An antibody facing this site has to solve a mixed chemical problem: covering a helical surface where charged and nonpolar side chains lie close together, while satisfying the exposed backbone at the nearby N-terminus. The target is a HicB family antitoxin of a type II toxin-antitoxin system from Aeromonas, or possibly one domain of it. All structures and binding outcomes here are computed predictions, and none comes from an assay.

The target sequence: MEIKLTMSKKDNGEYAVLFMGTEVISFGESVYKTDGDKIYEALVNMFAKGVEIGANAERKGLSGVSVTED

The starting antibody Fv: VH: EVQLVESGGDLVKPGGSLKLSCAASGFTISDYPMSWVRQTPDKRLEWVATIYPGLGNTYYPDTVKGRFTISRDNAKNTLYLQMSSLKSEDTAMYYCTRRVVFSLSPKYAKDYWGQGTSVTVSS VL: NIMMTQSPSSLAVSAGEKVTMNCKSSQSLSGSSSGLNYLAWYQQKPGQSPKLLIYWASSRASGVPDRFTGSGSGTDFTLTISSVQTEDLAVYYCHQYSIDLRWTFGGGTKLEIK

Predicted starting complex, target first:
Amino acid sequence: MEIKLTMSKKDNGEYAVLFMGTEVISFGESVYKTDGDKIYEALVNMFAKGVEIGANAERKGLSGVSVTED
Amino acid sequence: EVQLVESGGDLVKPGGSLKLSCAASGFTISDYPMSWVRQTPDKRLEWVATIYPGLGNTYYPDTVKGRFTISRDNAKNTLYLQMSSLKSEDTAMYYCTRRVVFSLSPKYAKDYWGQGTSVTVSS
Amino acid sequence: NIMMTQSPSSLAVSAGEKVTMNCKSSQSLSGSSSGLNYLAWYQQKPGQSPKLLIYWASSRASGVPDRFTGSGSGTDFTLTISSVQTEDLAVYYCHQYSIDLRWTFGGGTKLEIK
């Protein structure tokens, strides 16, 4: 299943980002015009990175996930 | 299997117009960010347009903004690049791309590029 | 716009040798909250379209051999080929895809096999 996000305009004038039909976040038109697709890109990349971290932890037999920054 | 096939490249005079097409198969183009990237004769790569899923917002570099328009026809699963006020510096091979997409199941990261269509702007 | 500078512009090596090529951006490509570096490496073989090799500066795309290693962060990035094969003859491009959505490519490094 490829990561797909959609963005739709709500009846209240806000814009929502949806993952598999579930609203993840919503924001006003000024945020949408300035940053809407930037938020889309950030969410896709962070979600994909989270999956990569989880898959690596499972492959190594770890009972949890730890993130080490250098 | 994902395929992207560009067409519509031609020889045109400066100031002319041209519309490129990119026929997509193996996926729905409205579900992903889709882009045009050109390669000039000196082999440099330049991003020239992107259209986003859902509401279909579009993005362009200053070099082509106001002259180029990216669009899609979801019924035909086809991406377009309308070019106007063409200049000699627009001479390039034009590629249609599906930008890198991450899959959860099966896990992968891939992008796809077409074969390109050649545009020459010459007096 | 973020300028991308690659070096060298070309190099020639024998099969089996190690190759290092560099990419420098005029601004940091690191996401402020994510820490991800929005830097990709592309390979373009003669007569072919570009192909993604590396994303997030160091992650290999699907089907890319282990001999390709991306490294670096912020503004300085490196692509290393640990043991060059004859099929690696190509031009290599770095590409920034920062979330400002105004993307640019480096000028390329041409790799030749002696």

Numbering is sequential along each chain and follows no antibody scheme. Binder residues are marked VH or VL, and all others belong to the target.

What happens when VH L104F, in CDR-H3, is paired with VL Y97L, in CDR-L3? Predicted affinity rises, and this mutant becomes the best design so far. VH Leu104 lies against Ile3, Phe47 and Val51, whereas the phenylalanine lies against Met1 and Ile3, keeping the backbone hydrogen bond to Met1. VL position 97 trades a glancing contact with Asn45 for one with Glu41. A flat ring may suit the nonpolar N-terminal residues, but either substitution could be responsible.

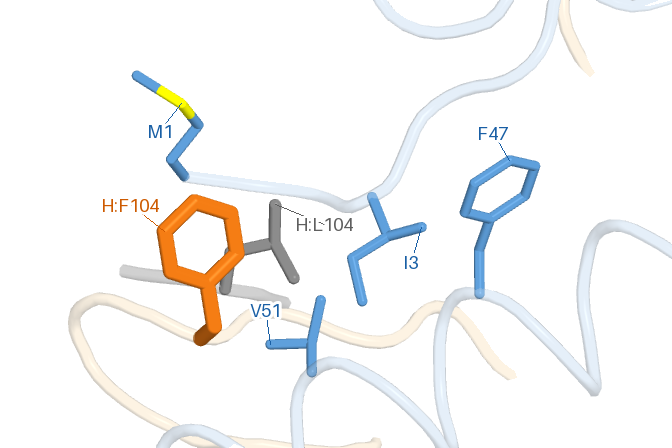
VH L104F with Met1, Ile3, Phe47 and Val51, showing the old side chain in gray, the new in orange and target residues in blue. Throughout, dashed lines are the polar contacts of just the one model drawn; the description keeps to bonds found in a majority of the models.

How do VH G54N in CDR-H2 and VH P106K in CDR-H3 fare together? They come out behind in the prediction and are dropped. The glycine only brushes Met7 and Tyr32, while the asparagine rests on Met7 and hydrogen-bonds to its backbone. Neither residue at VH position 106 holds a steady contact. The cost may lie in loop shape, since glycine and proline both have unusual backbone preferences.

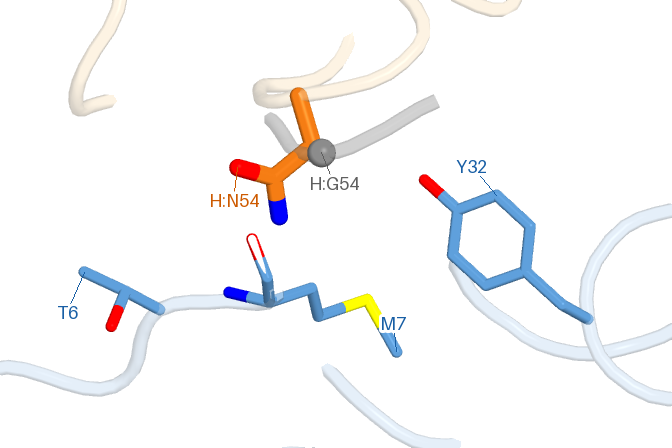
VH G54N with Thr6, Met7 and Tyr32.

What follows from VH V101R in CDR-H3 with VL R102P in CDR-L3? Computed binding goes down sharply, and neither is kept. Beforehand, the valine sits against Glu2 and the VL arginine has no lasting target contact. The mutant cannot be placed reliably, so crowding by the new arginine and loop distortion by proline are only guesses.

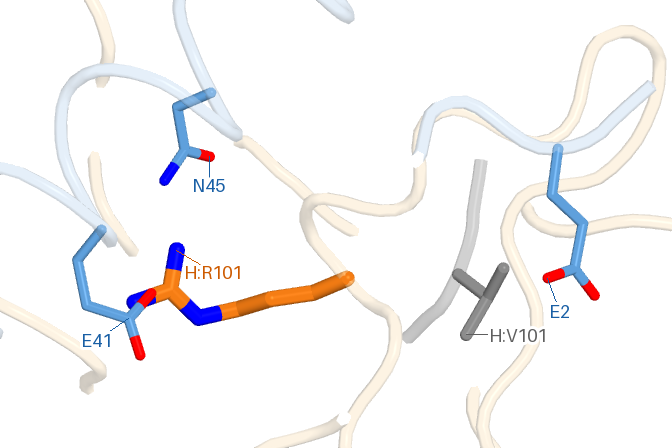
VH V101R laid onto the earlier design's pose, with Glu2, Glu41 and Asn45.

How does CDR-H2 respond to VH P53W and VH N57D? The pair is predicted to be strongly deleterious and is discarded. The proline grazes Met7, Tyr32, Asp37 and Tyr40, and the asparagine hydrogen-bonds to Asp37. No dependable pose emerges for the mutant. Plausibly, aspartate repels Asp37 or tryptophan lacks room.

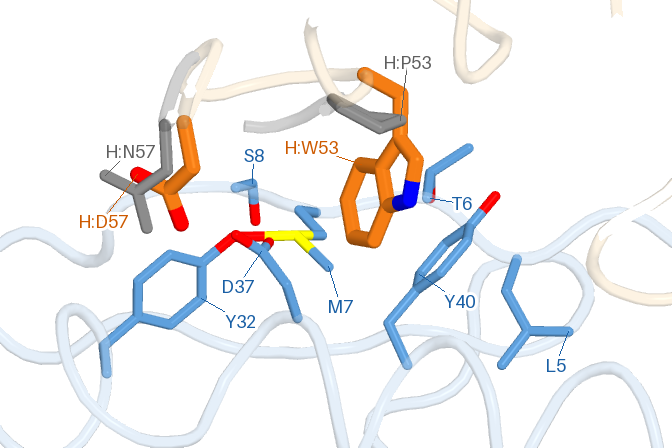
VH P53W and VH N57D laid onto the earlier design's pose, with target residues including Met7, Tyr32, Asp37 and Tyr40.

What does VH Y52H do in the same loop? Predicted affinity falls, so tyrosine stays. Histidine preserves the contacts with Asp37 and Glu41, including the hydrogen bond to Glu41, but loses Tyr40. This suggests that the larger ring matters for its aromatic packing. A salt bridge from VL Asp100 to Lys38 also disappears.

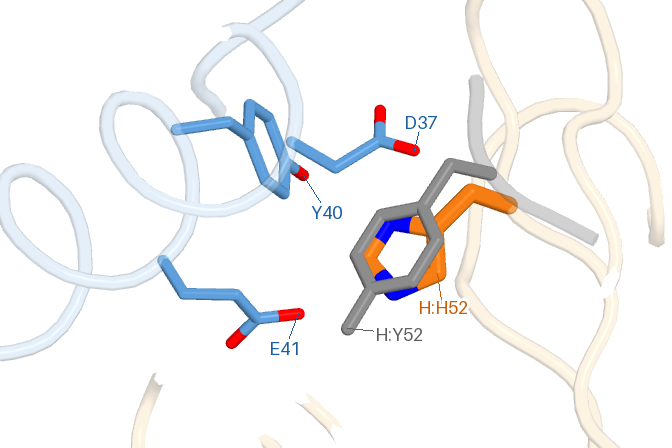
VH Y52H with Asp37, Tyr40 and Glu41.

What is the effect of adding a methyl group through VH S105T in CDR-H3? It is predicted to be neutral, and serine is retained. The serine has no steady contact, whereas threonine makes a backbone hydrogen bond with Met1, and VH Tyr108 gains a hydrogen bond to Glu2. Such bonds may add little when they merely replace bonds to water.

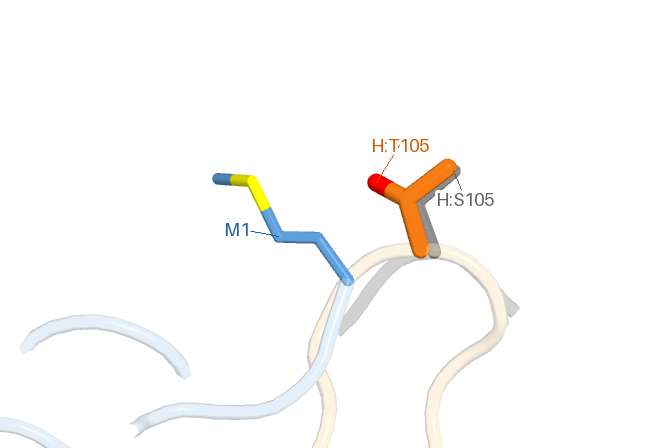
VH S105T with Met1.

Where do VL S34L in CDR-L1 and VL L101F in CDR-L3 leave the design? Computed binding goes down, and both are set aside. VL Leu34 adds Lys49 to the serine's contact with Met46. VL Phe101 still meets Asp37 and Lys38 but loses the leucine's contact with Glu41, and the VL Asp100 salt bridge goes too. The ring may fit this helix less well, though the two effects cannot be separated.

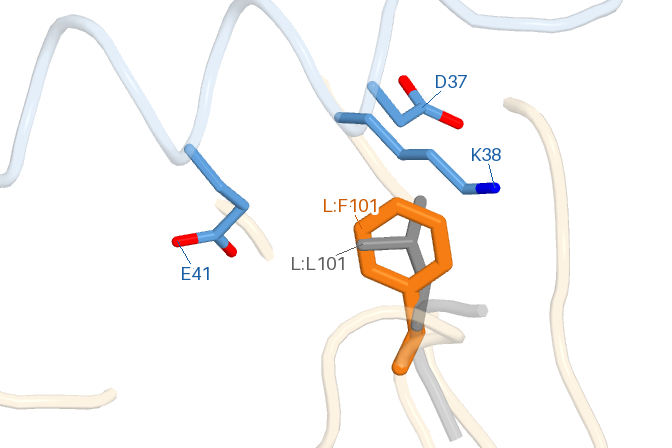
VL L101F with Asp37, Lys38 and Glu41.

What comes of combining VH N57Y with VL W56I in CDR-L2? Predicted affinity falls steeply, so neither is carried forward. The asparagine hydrogen-bonds to Asp37, while the tryptophan hydrogen-bonds to Asn45 and covers Asn45, Ala48 and Lys49. Isoleucine has neither that breadth nor a side-chain donor, and tyrosine may be too long, but the mutant's pose is too uncertain to tell.

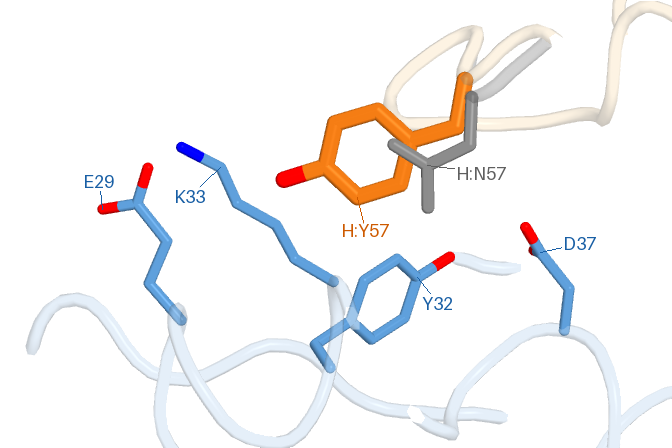
VH N57Y laid onto the earlier design's pose, with Glu29, Tyr32, Lys33 and Asp37.

How does VH D31Y in CDR-H1 compare? It comes out behind in the prediction, and aspartate remains. The aspartate lies against Lys4 and forms a salt bridge with it, whereas tyrosine only skims Lys4, Leu5, Thr6 and Tyr40. Loose aromatic contact apparently cannot replace this charge pair.

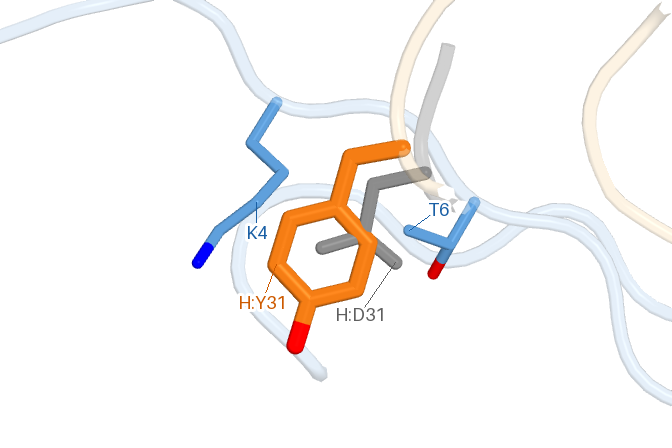
VH D31Y with Lys4 and Thr6.

What about VH Y59V in CDR-H2 together with VL Y38R in CDR-L1? The combination is predicted to be highly deleterious and is rejected. VH Tyr59 touches and hydrogen-bonds to Asp37, and VL Tyr38 leans on Asn45. Losing either ring could remove support along the helix, although there is no trustworthy pose from which to read the new contacts.

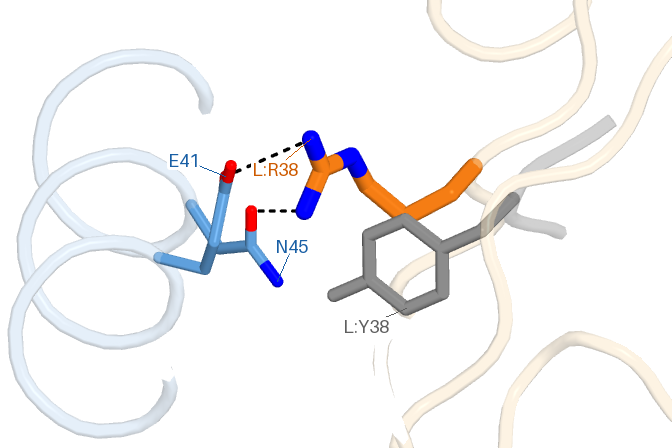
VL Y38R with Glu41 and Asn45.

What results from VH F102W in CDR-H3 and VL D100Q in CDR-L3? Computed binding stays about level, and the pair is not adopted. Like phenylalanine, tryptophan covers Val44 and Ala48 and bonds to Ile3 backbone to backbone, and it also packs against Ile3. Glutamine gives up the Lys38 salt bridge, while VL Tyr55 gains a hydrogen bond to Glu52. These changes may cancel, or each may matter little.

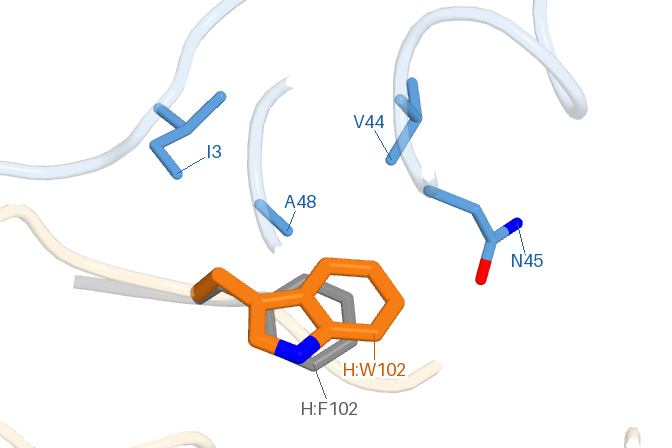
VH F102W with Ile3, Val44, Asn45 and Ala48.

What does a positive charge do at VL L97R? Predicted affinity is essentially unchanged, so leucine stays. Arginine turns a faint contact with Glu41 into a salt bridge, but the bridge between VL Asp100 and Lys38 is lost. Exchanging one ion pair for another seems to bring no net gain.

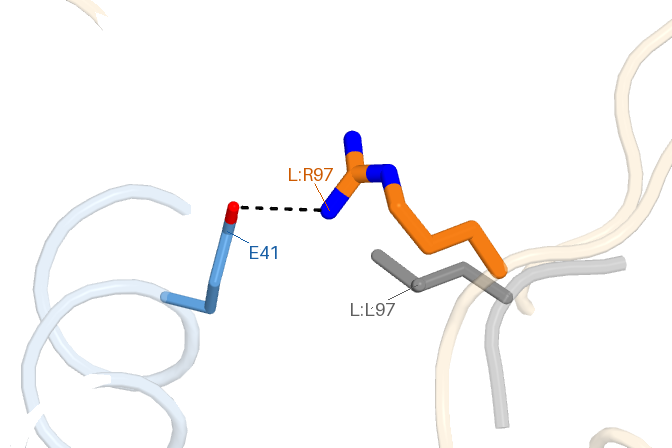
VL L97R with Glu41.

How do VH L55G in CDR-H2 and VL D100N perform? They are predicted to be beneficial, and both enter the best design so far. Glycine gives up the leucine's packing against Tyr15, Tyr32 and Lys33, and its backbone hydrogen-bonds to Tyr32. The asparagine only grazes Lys38, the aspartate's salt-bridge partner. Elsewhere, VH Asn57 settles against the target's Tyr32, VH Tyr32 meets Glu2, and VH Arg98 loses its bridge to Glu2. Glycine may let the loop seat better, but this mutant alone cannot assign the credit.

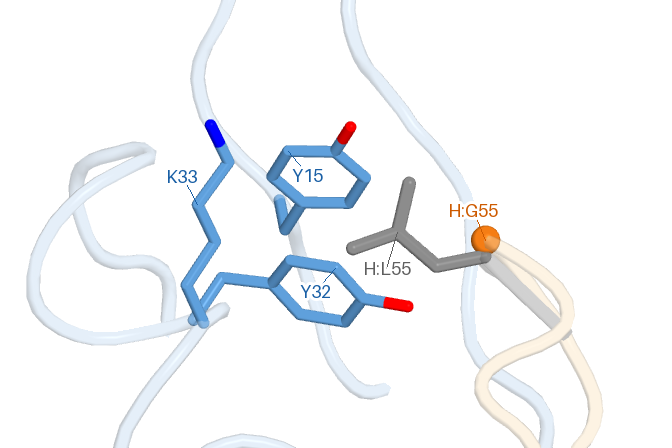
VH L55G with Tyr15, Tyr32 and Lys33.

What happens with VL L101V, a side chain shorter by one carbon? Computed binding goes down by a large margin, and leucine is kept. Leucine spans Asp37, Lys38 and Glu41, while valine hardly reaches the first two. VH Asp31 and VH Tyr32 also lose packing against Thr6 and Glu2, respectively, although the VH Arg98 bridge returns. Charged side chains have nonpolar stems, and leucine probably has the reach to cover them.

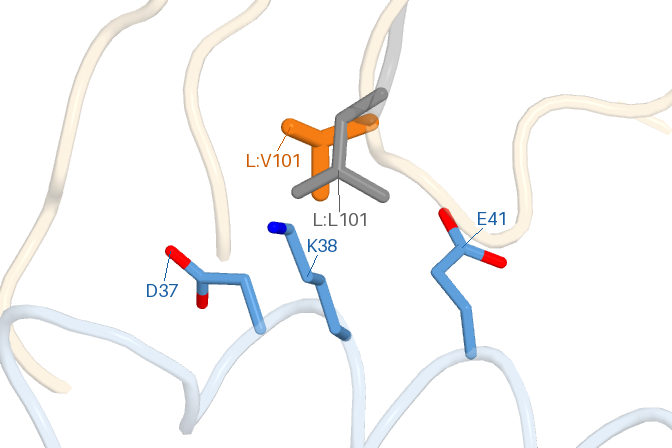
VL L101V with Asp37, Lys38 and Glu41.

What if VH G55L restores leucine while VL Asn100 remains? Predicted affinity falls, so glycine stays. Leucine keeps the backbone bond to Tyr32 and adds packing against Tyr15 and Tyr32, yet VH Asp31, VH Tyr32 and VH Asn57 each lose a packing contact. This isolates a benefit from glycine, perhaps because it lets other residues fit more closely.

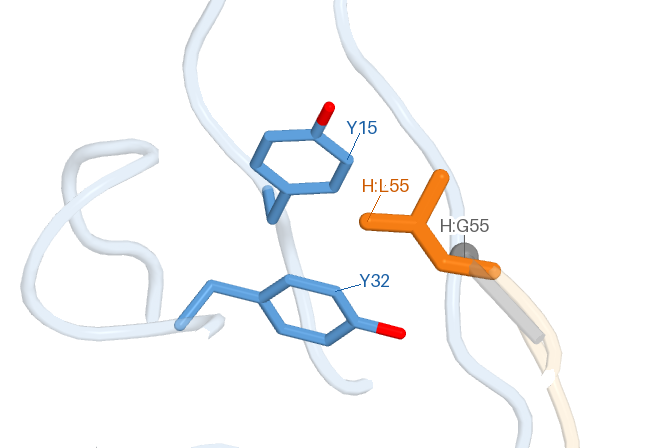
VH G55L with Tyr15 and Tyr32.

How does VH S105N turn out? It comes out ahead in the prediction and joins the best design so far. Neither serine nor asparagine touches the target steadily, so local contacts do not explain the result. The effect may be indirect: in CDR-H2, VH Gly56 gains a backbone hydrogen bond to Tyr32 and VH Asn57 packs against Asp37.

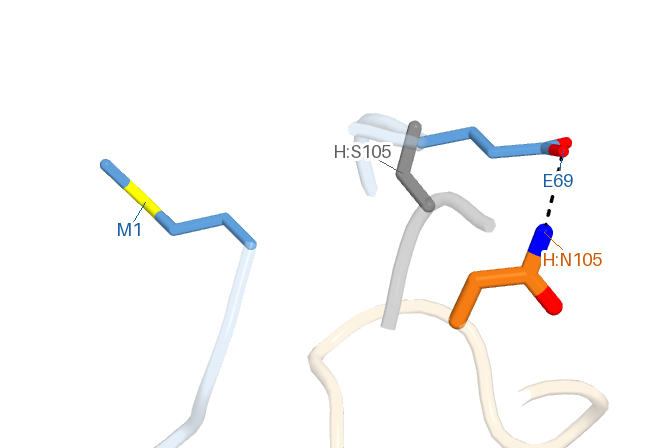
VH S105N with Met1 and Glu69.

What is the outcome of VH G55S? It is predicted to be severely deleterious and is not kept. Serine retains the backbone bond to Tyr32 and adds packing and a side-chain hydrogen bond there. However, the backbone bonds from VH Gly54 to Met7 and from VH Gly56 to Tyr32 vanish, and Glu2 trades packing with VH Tyr32 for the VH Arg98 bridge. Since small serine and larger leucine both trail glycine, the loop probably favors a backbone shape that glycine adopts most easily.

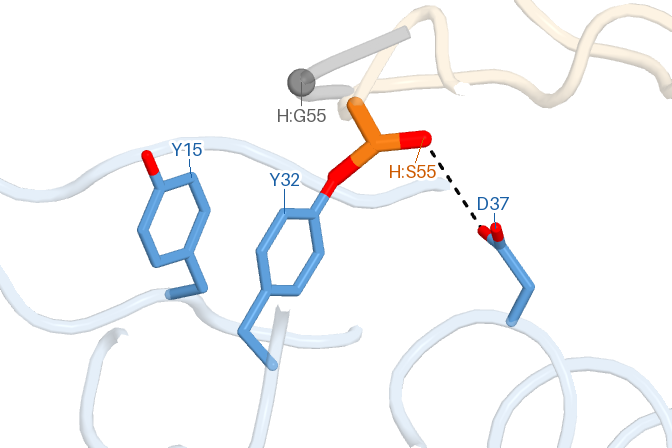
VH G55S with Tyr15, Tyr32 and Asp37.

The best design overall carries VH L55G, VH L104F, VH S105N, VL Y97L and VL D100N. It comes out far ahead of the start in the prediction, with a confidently modelled interface.

Its sequence: VH: EVQLVESGGDLVKPGGSLKLSCAASGFTISDYPMSWVRQTPDKRLEWVATIYPGGGNTYYPDTVKGRFTISRDNAKNTLYLQMSSLKSEDTAMYYCTRRVVFSFNPKYAKDYWGQGTSVTVSS VL: NIMMTQSPSSLAVSAGEKVTMNCKSSQSLSGSSSGLNYLAWYQQKPGQSPKLLIYWASSRASGVPDRFTGSGSGTDFTLTISSVQTEDLAVYYCHQLSINLRWTFGGGTKLEIK

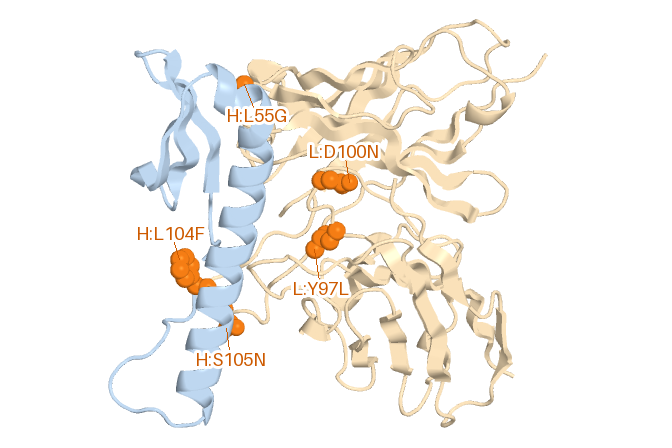
The final complex, with the target in pale blue, the binder in pale orange and side chains that differ from the start as orange spheres.

What, then, does this target want from a binder? At its N-terminus, the predictions favor backbone pairing backed by aromatic side chains. VH Phe102 bonds to Ile3 and covers Val44 and Ala48, while VH Phe104 bonds to Met1 and covers the first residues along with Met20 and Val51. Nearby, Lys4 is best met by an acid, VH Asp31.

Along the helix, they favor tyrosine at VH position 52, spanning Asp37, Tyr40 and Glu41, and leucine at VL position 101. VH Asn57 and VH Tyr59 supply hydrogen bonds to Asp37, and VL Tyr38 and VL Trp56 lay rings against Asn45, though these residues are tested only in paired substitutions. Beside Met7 and Tyr32, the preference is for a glycine-rich CDR-H2 that bonds through its backbone, especially at VH position 55. Asparagine is favored at VH position 105 despite having no steady contact.

The predictions argue against a side chain at VH position 55, smaller ones at VH position 52 or VL position 101, and removing the charge opposite Lys4. They also warn against choosing a substitution for one extra hydrogen bond or salt bridge without checking what its neighbors lose.